# Side-chain changes at the interface of a minibinder and PksA

Target, the HTH-type transcriptional regulator PksA from Streptomyces: MPKQVDHESRRRQIAEAVCQLADESGLEGVTLRDVAARAQVSMGAVQRCFGTKEEMLVFALGHIGERVTARVSARLAASPAQSARTALGHAATEVSLLQEEHRAEARVWLAFVAQAAVSPPLAGILRTNYAGLQTVFAQLIAEASDTADPDRAARTLLALADGLTTHVLIGHLSPADALDVLDGQLNRLWDARTS

Starting minibinder, 89 residues: MSKEERALEIIEEIAAGRPEEYDDEDRKEVEEILEELLKEYAERAKTEKDREERRGALIRAYAVLPLLEILSPQAKERGEKLLEEILGN

The predicted pose of the binder on its target:
């Protein structure tokens, strides 16, 4: 139904405005009015989509997760790479948010993680996002390597990617050094059966 | 730009919050193109003799499923069934 598609489209448009404002002003500065102005929709349109700021933030966080998943999956589906190792490397790099074009997205992600530590609804969304990413990476790892425990390897990579992103954002590591750490962990997956 | 590259672009635009540019007919066309990609990769995985090329084809076939889910859960379910039929699962 076109109207149902229009409502979902509006929620996603509003979520993008939330992300832009969060990058500029942090989560405390995000209001329904500011989001309406940024998204160029009426306050009524925002209120029809979300009754509270928390509901809006929960949806925006889900939107970020969906966007990252789509980006990773499209990169994999379109890749001319013929090896499983190359495909996994690309996916891990895209999830890590270490590339310059993803730096604003990484800052917004970190703000949401911090808020989720004290917000059960946001924590729930993050758990769902991580479970989905873990499933994708475990499947890729199982196809790309002979590891006995793809789920554990996926959890390790995701935790490492999050830590590397945090360290780059605060200036502890350069992006190049962070990518070297990530590559080193990926190489251990390929070498597991020889050690 | 190939129709496959364009379909992947459209999926990313839908996920990035610009779905209003694409109606039901556009989405159905994208779904059909993604299903064709999935079939191509799955069939290659089934017949490819080189281990690394088989793994690459499988990864790409499975990568289409989250893209179909952007369109709908039902589109993903159809893709899963198609993969099972081709791969013999």
């Amino acid at each position: 139904m076109p109207k149902q598609v229009d409502h979902e489209s509006r929620r996603r448009q509003i979520a993008e405005a939330v992300c832009q404002l969060a990058d500029e002003s942090g989560l405390e500065g995000v209001t329904l009015r500011d989001v309406a102005a940024r998204a160029q929709v009426s306050m009524g349109a925002v209120q029809r989509c979300f009754g509270t700021k928390e509901e809006m933030l929960v949806f925006a966080l889900g939107h970020i997760g969906e966007r990252v998943t789509a980006r990773v999956s499209a990169r994999l589906a379109a890749s001319p790479a013929q090896s499983a190792r190359t495909a996994l490397g690309h996916a891990a790099t895209e999830v890590s948010l270490l590339q310059e074009e993803h730096r604003a997205e990484a800052r917004v992600w970190l703000a949401f993680v911090a808020q989720a530590a004290v917000s059960p609804p946001l924590a729930g969304i993050l758990r769902t996002n991580y479970a989905g990413l873990q499933t994708v990476f475990a499947q890729l790892i199982a196809e790309a390597s002979d590891t006995a425990d793809p789920d554990r390897a996926a959890r390790t990579l995701l935790a490492l990617a999050d830590g590397l992103t945090t360290h780059v954002l605060i200036g502890h590591l350069s992006p190049a050094d962070a990518l070297d750490v990530l590559d080193g962990q990926l190489n251990r997956l390929w070498d597991a059966r020889t050690s | 730009m190939s129709k496959e590259e364009r379909a992947l672009e459209i999926i990313e635009e839908i996920a990035a919050g610009r779905p209003e540019e694409y109606d039901d007919e556009d989405r159905k066309e994208v779904e059909e193109i993604l299903e064709e990609l999935l079939k191509e990769y799955a069939e290659r995985a089934k017949t490819e003799k080189d281990r690394e090329e088989r793994r690459g084809a499988l990864i790409r076939a499975y990568a289409v499923l989250p893209l179909l889910e952007i369109l709908s859960p039902q589109a993903k379910e159809r893709g899963e069934k198609l993969l099972e039929e081709i791969l013999g699962n």

The site centres on an alanine-rich target helix spanning His63 to Ala78 and the loop after it. To one side, target Ala84, Ala87 and Leu140 form a nonpolar patch bordered by Glu143 and Asp146. The target's N-terminal segment adds Ser9 and Arg12. The binder meets these surfaces mainly through helices 1 and 3.

All structures and binding effects described here are model predictions, not experimental findings. Each step is compared with the baseline, the best design up to that point.

## The central helix and its adjoining loop

Step 1 introduces R60Q, which in this model appears to leave the binder better at binding the target. On helix 3, binder Arg60 hydrogen-bonds to the backbone of target Ser79, whereas Gln60 reaches the backbones of both Leu76 and Ser79. The shorter, neutral amide probably fits the end of the target helix better. R60Q enters the baseline.

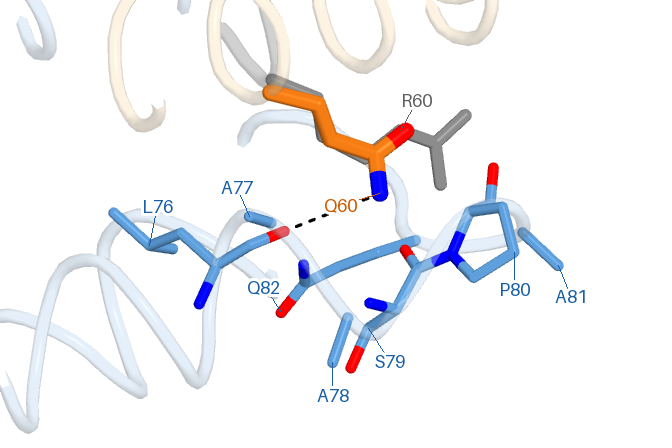
R60Q beside target Leu76 to Gln82, with the old side chain in gray, the new in orange and target residues in blue. The close-ups each come from a single predicted structure, whose polar contacts are dashed; some don't hold up in repeat predictions, and the text doesn't count them.

In step 2, the L67M change is predicted to compromise affinity. Binder Leu67, also on helix 3, rests against target Ala70, Ser73 and Ala74. Methionine gives up Ala70, and binder Ile70 loses target Glu66. Branched leucine seems to cover this shallow surface better, and it stays.

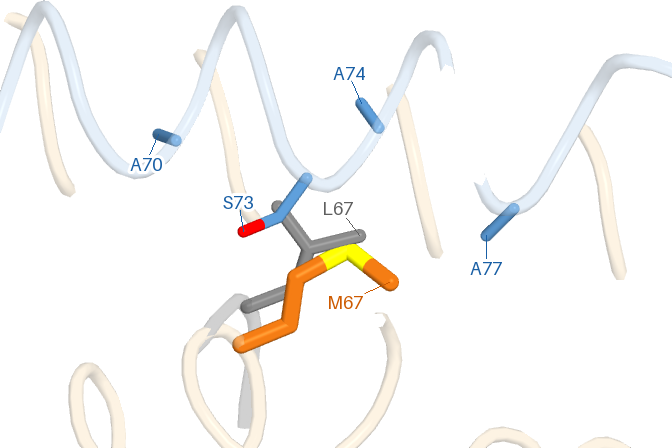
L67M with target Ala70, Ser73, Ala74 and Ala77.

## Helix 1 and the nonpolar face of helix 3

For the I14W variant in step 3, computed affinity stays about level. Either side chain on helix 1 only grazes target Arg12. Binder Arg51 and Arg55 lose their salt bridges to target Asp146, which suggests that these bridges contribute little. The baseline is unchanged.

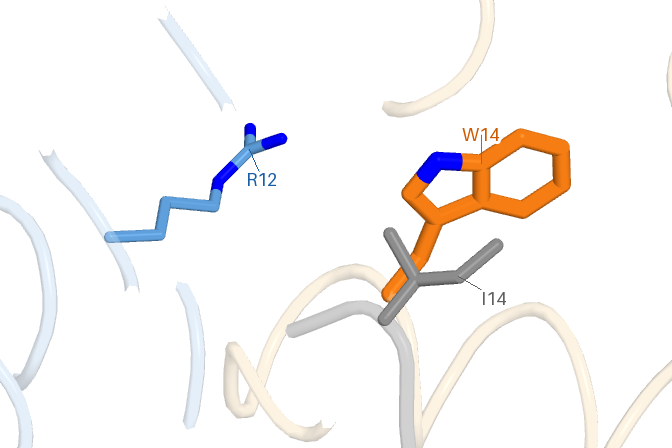
I14W next to target Arg12.

In step 4, the L8R/R27E/E52S/L67G variant's predicted grip is far looser than before, and no reliable bound arrangement emerges. In the baseline, binder Leu8 lies on target Ala74 and Ala78, while binder Arg27 and Glu52 make little or no contact. Replacing both leucines plausibly strips nonpolar cover from the target helix, though no single change is isolated. The variant is dropped.

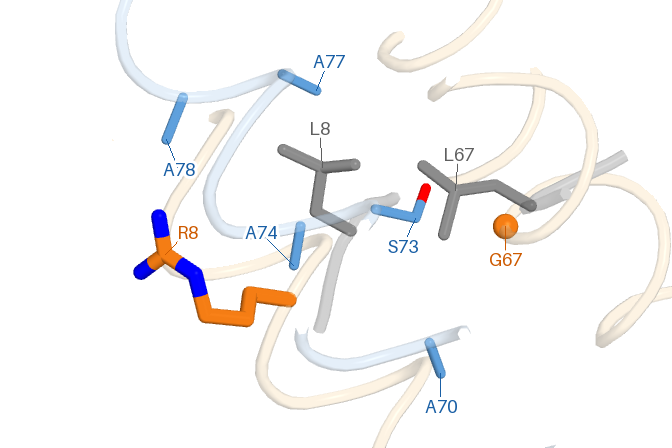
L67G and L8R with target Ala70, Ser73, Ala74, Ala77 and Ala78.

With I59K in step 5, the modelled complex is likely far looser than the baseline's. Binder Ile59 sits on target Ala84, Ala87 and Leu140. Lysine keeps Leu140 and pairs with target Glu143, but leaves both alanines, and binder Arg51 and Arg55 lose polar links nearby. A new salt bridge apparently cannot repay the cost of putting charge on a nonpolar patch. Isoleucine is retained.

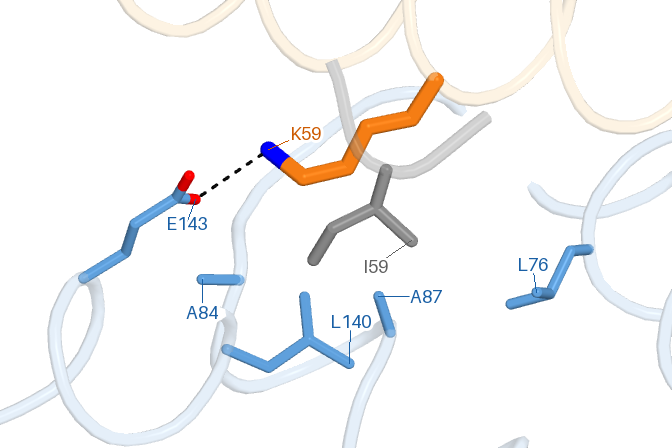
I59K among target Leu76, Ala84, Ala87, Leu140 and Glu143.

As for E25Y in step 6, the variant is expected to bind much like the baseline. Neither residue at this helix 2 position has a lasting target contact, and the change is not kept.

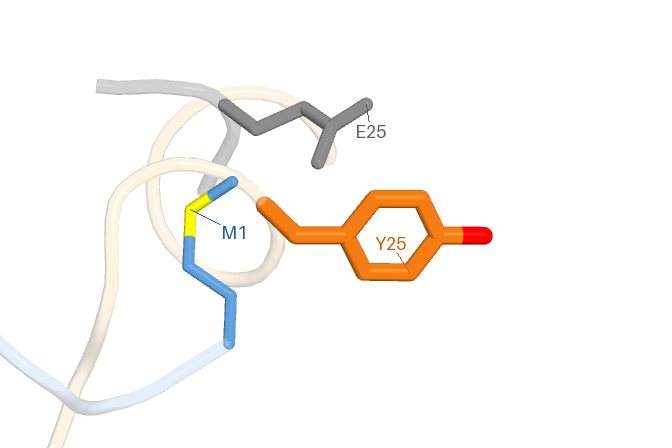
E25Y shown with target Met1.

In step 7, L8F/E12S/E25D/I59T appears in the model to leave the binder worse at binding. Binder Phe8 adds target Ala77, but binder Ser12 loses target Ala74, and position 25 remains out of contact. Binder Thr59 only brushes the patch that isoleucine covers. Poorer packing there would agree with step 5, although the changes cannot be separated. None is adopted.

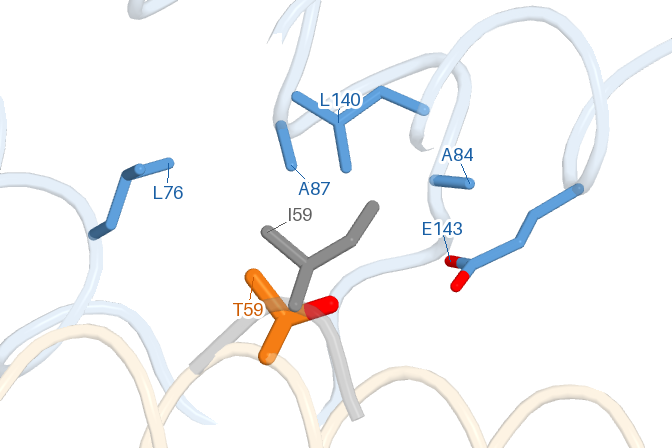
I59T with target Ala84, Ala87, Leu140 and Glu143.

The E21Q/L67Q pair in step 8 severely compromises predicted affinity. Binder Glu21, in a loop, has only a marginal contact with target Lys3 to lose. Binder Gln67 still touches target Ala74, but exchanges its other packing for hydrogen bonds to Ser73 and the Ala70 backbone. These seem a poor substitute for leucine's nonpolar surface, and the baseline stands.

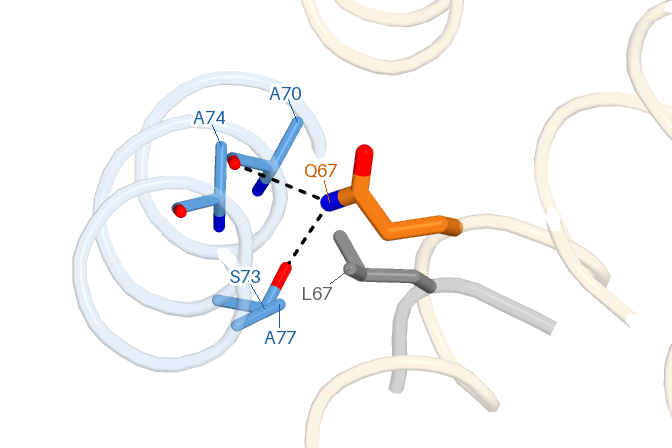
L67Q facing target Ala70, Ser73 and Ala74.

## The interface rim and the central helix

For I14Y/D23Q/R51Y/G56K in step 9, computed affinity falls steeply. Binder Tyr14 engages target Arg12, and binder Gln23 remains peripheral. Binder Tyr51 forfeits the bridge to target Asp146, while binder Lys56 places a long side chain where glycine lay near the target loop. Crowding is one possible cause, since binder Tyr41 and Leu67 also lose packing on target Ala77 and Ala70, respectively. The set is discarded.

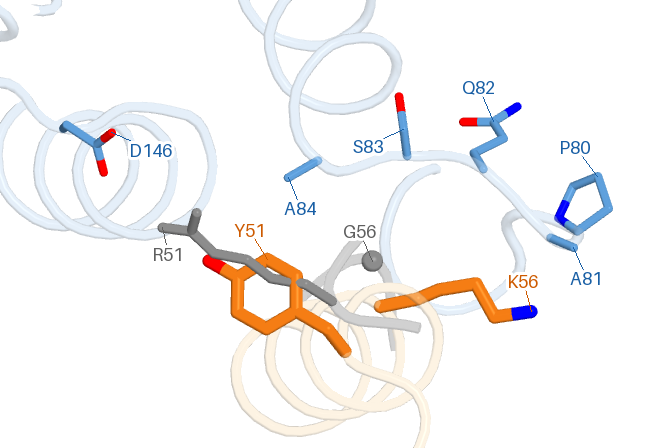
G56K and R51Y with target Pro80 to Ala84 and Asp146.

In step 10, the modelled grip of A16V/E21D/Y22L/L67F is much looser, with no dependable placement on the target. Of the replaced binder residues, only Leu67 makes substantial contact. Phenylalanine may be too bulky there, but the other changes could also disturb the binder. The baseline holds.

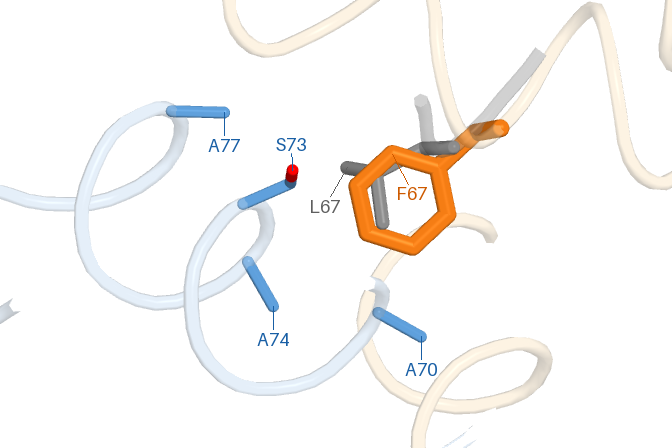
L67F alongside target Ala70, Ser73, Ala74 and Ala77.

The complex bearing A16F/R51F/L58F/A63E in step 11 is predicted to be far looser, and its geometry is uncertain. Binder Ala16 lies near target His63 and Arg67, and binder Ala63 rests on target Leu76, so a ring or a buried charge may not fit. Binder Arg51 and Leu58, by the acidic border, change too, leaving the cause unresolved. Nothing is carried forward.

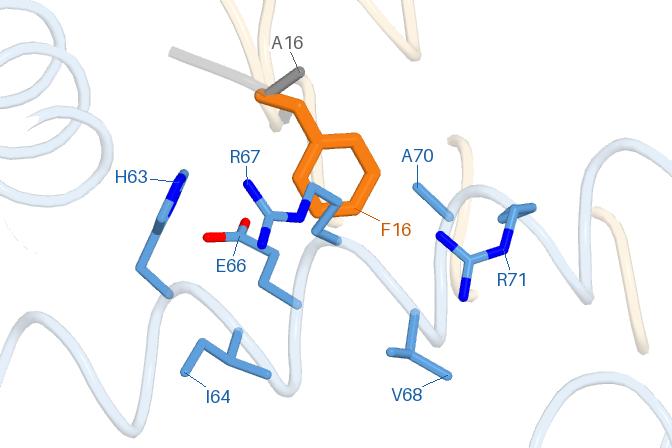
A16F laid onto the earlier design's pose, near target His63, Glu66, Arg67 and Ala70.

## Around the target loop

Turning to A15Q/E53Y in step 12, the variant is predicted to bind more tightly. Binder Gln15 trades alanine's backbone hydrogen bond with target His63 for packing against target Arg67. Binder Tyr53 lies along target Ala81, Gln82 and Ser83, where glutamate made no stable contact, and binder Glu52 gains a backbone-to-backbone hydrogen bond with target Ala84. The added coverage probably outweighs the packing lost by binder Leu8 and Glu12, though neither change is tested alone. Both join R60Q in the baseline.

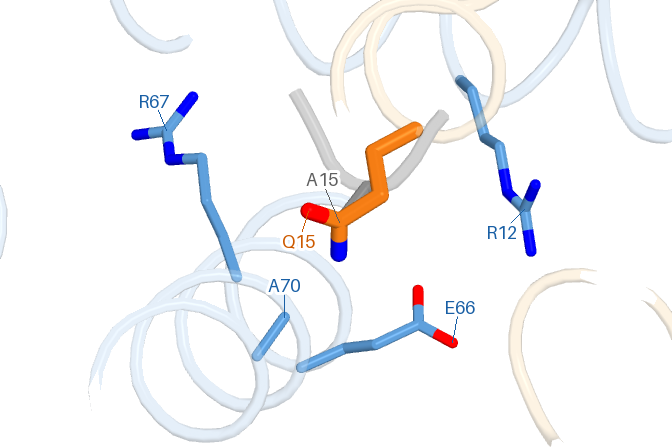
A15Q with target Arg12, Glu66, Arg67 and Ala70.

In step 13, Q60E appears to leave the modelled binder far worse at binding. Binder Glu60 abandons the backbones of target Leu76 and Ser79 for contacts with Pro80 and Gln82. Glutamate resembles glutamine in size but cannot donate hydrogen bonds to backbone carbonyls, which probably explains the loss. Glutamine stays.

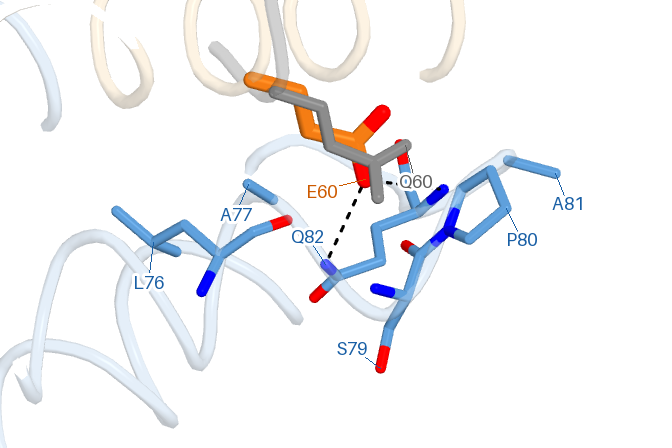
Q60E near target Leu76, Ser79, Pro80 and Gln82.

The E13D/A16E/Y53E/Q60R combination in step 14 greatly compromises computed affinity. Binder Asp13 and Glu16 make no persistent contact, binder Glu53 lets go of the target loop, and binder Arg60 bonds to target Ser79 without Leu76. Undoing contacts gained in steps 1 and 12 likely contributes, and the set is rejected.

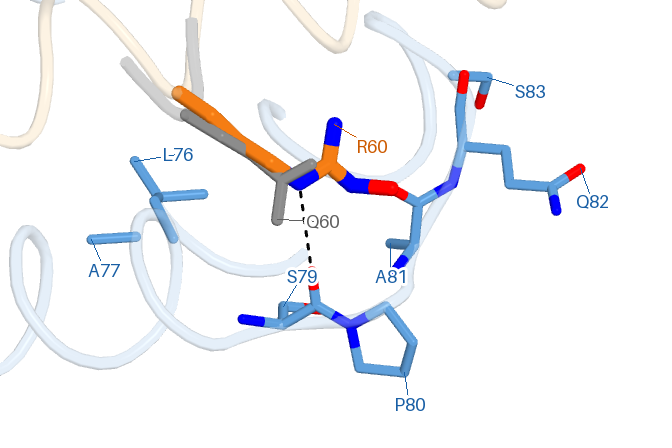
Q60R beside target Leu76, Ala77 and Ser79 to Ser83.

## The central helix, acidic border and N-terminal segment

For P66F in step 15, predicted affinity stays roughly level. Binder Pro66 touches target Thr69 and Ser73, and phenylalanine extends this to Glu66 and Ala70. Neighbouring binder Leu67, however, loses target Ala70 and Ala74, so gains and losses may cancel. Proline remains.

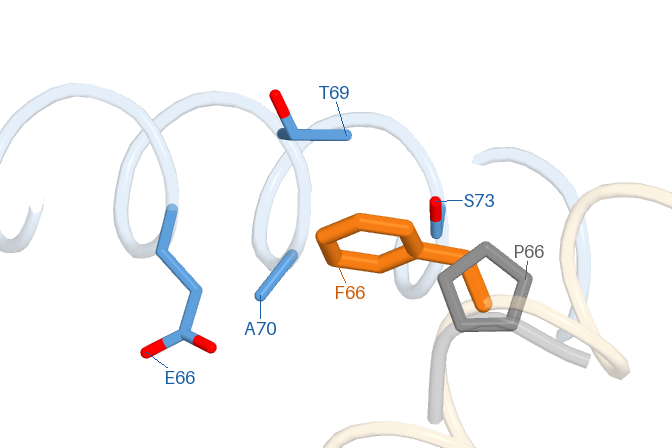
P66F against target Glu66, Thr69, Ala70 and Ser73.

In step 16, the expected grip of R44T/E52T/Y53F/R55V is far looser, and the binder cannot be placed reliably. Binder Arg44 is marginal in the baseline, but binder Glu52 and Tyr53 hold the target loop region and binder Arg55 engages target Glu143. Threonine and valine are β-branched and may destabilize the helices, though no contacts are available to confirm a cause. The variant is set aside.

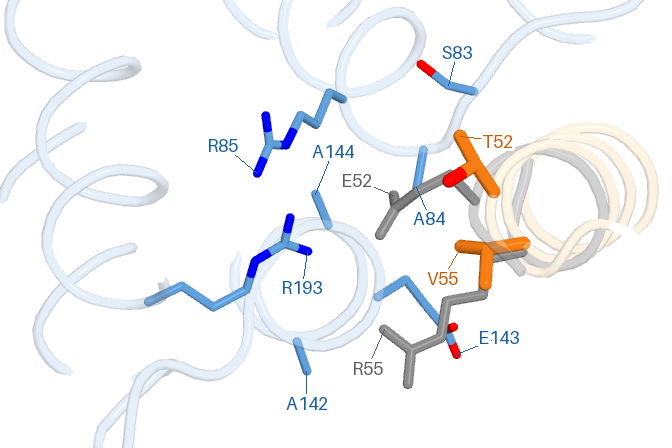
E52T and R55V laid onto the earlier design's pose, with target Ser83, Ala84, Arg85 and Glu143.

With E4K/E12L in step 17, the modelled complex is likely about as tight as the baseline's. At two helix 1 positions without stable contacts, binder Lys4 now hydrogen-bonds to the backbone of target Ala78, and binder Leu12 meets target Ala70 and Ala74. The contacts do not explain the lack of benefit, and neither change is kept.

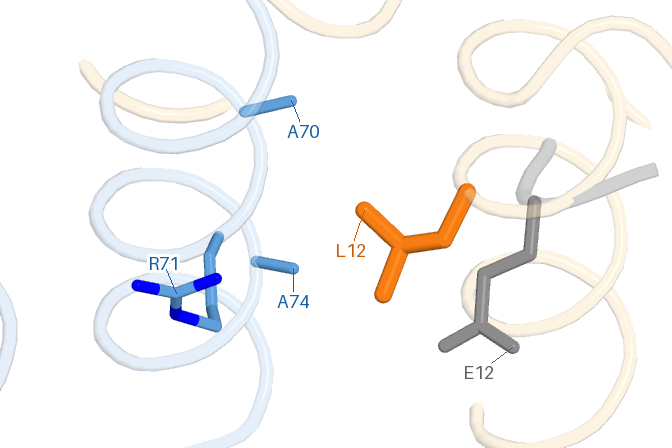
E12L with target Ala70, Arg71 and Ala74.

As for I14V/P19A/R27F/R55A in step 18, the variant is predicted to bind more tightly. Binder Phe27 settles on target Pro2 and Val5, which arginine left unengaged. Binder Ala19 exchanges proline's packing on target Val5 and Ser9 for contact with Met1 and a backbone hydrogen bond to Ser9. Binder Gln15 also gains hydrogen bonds to target His63 and Glu66. Against this, binder Val14 loses a backbone bond to target Arg12, and binder Ala55 keeps only packing with target Glu143. Nonpolar cover of the target's N-terminus is a plausible source of the gain, but the credit belongs to the set, which is adopted.

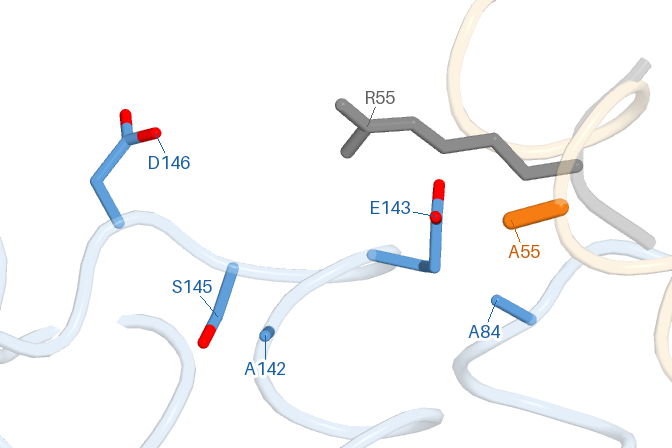
R55A near target Ala84, Glu143 and Asp146.

## The assembled interface

The best design carries I14V/A15Q/P19A/R27F/E53Y/R55A/R60Q. It is predicted to bind far better than the starting design, with a confidently modelled interface.

Final sequence: MSKEERALEIIEEVQAGRAEEYDDEDFKEVEEILEELLKEYAERAKTEKDREYRAGALIQAYAVLPLLEILSPQAKERGEKLLEEILGN

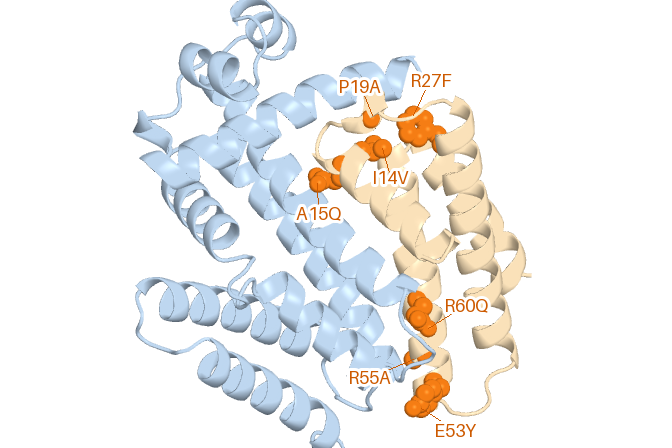
The final complex, with the target in pale blue, the binder in pale orange and side chains that differ from the start as orange spheres.

The predictions favor a binder whose helix 3 presents branched, nonpolar side chains: Ile59 for target Ala84, Ala87 and Leu140, and Leu67 for target Ala70, Ser73 and Ala74. They also favor a neutral hydrogen-bond donor, Gln60, for the backbone of target Leu76 and Ser79. Single changes support each of these. Combined changes support binder Gln15 by target Glu66 and Arg67, binder Tyr53 along the target loop, and binder Ala19 and Phe27 at the target's N-terminus.

The predictions disfavor lysine at binder position 59, glutamate at 60 and methionine at 67. Less directly, they argue against polar replacements at 59 and 67, glycine or a ring at 67, and bulky or charged residues in place of binder Ala16, Gly56 and Ala63. Salt bridges to the target's acidic border appear dispensable, and extra contacts do not by themselves raise predicted affinity.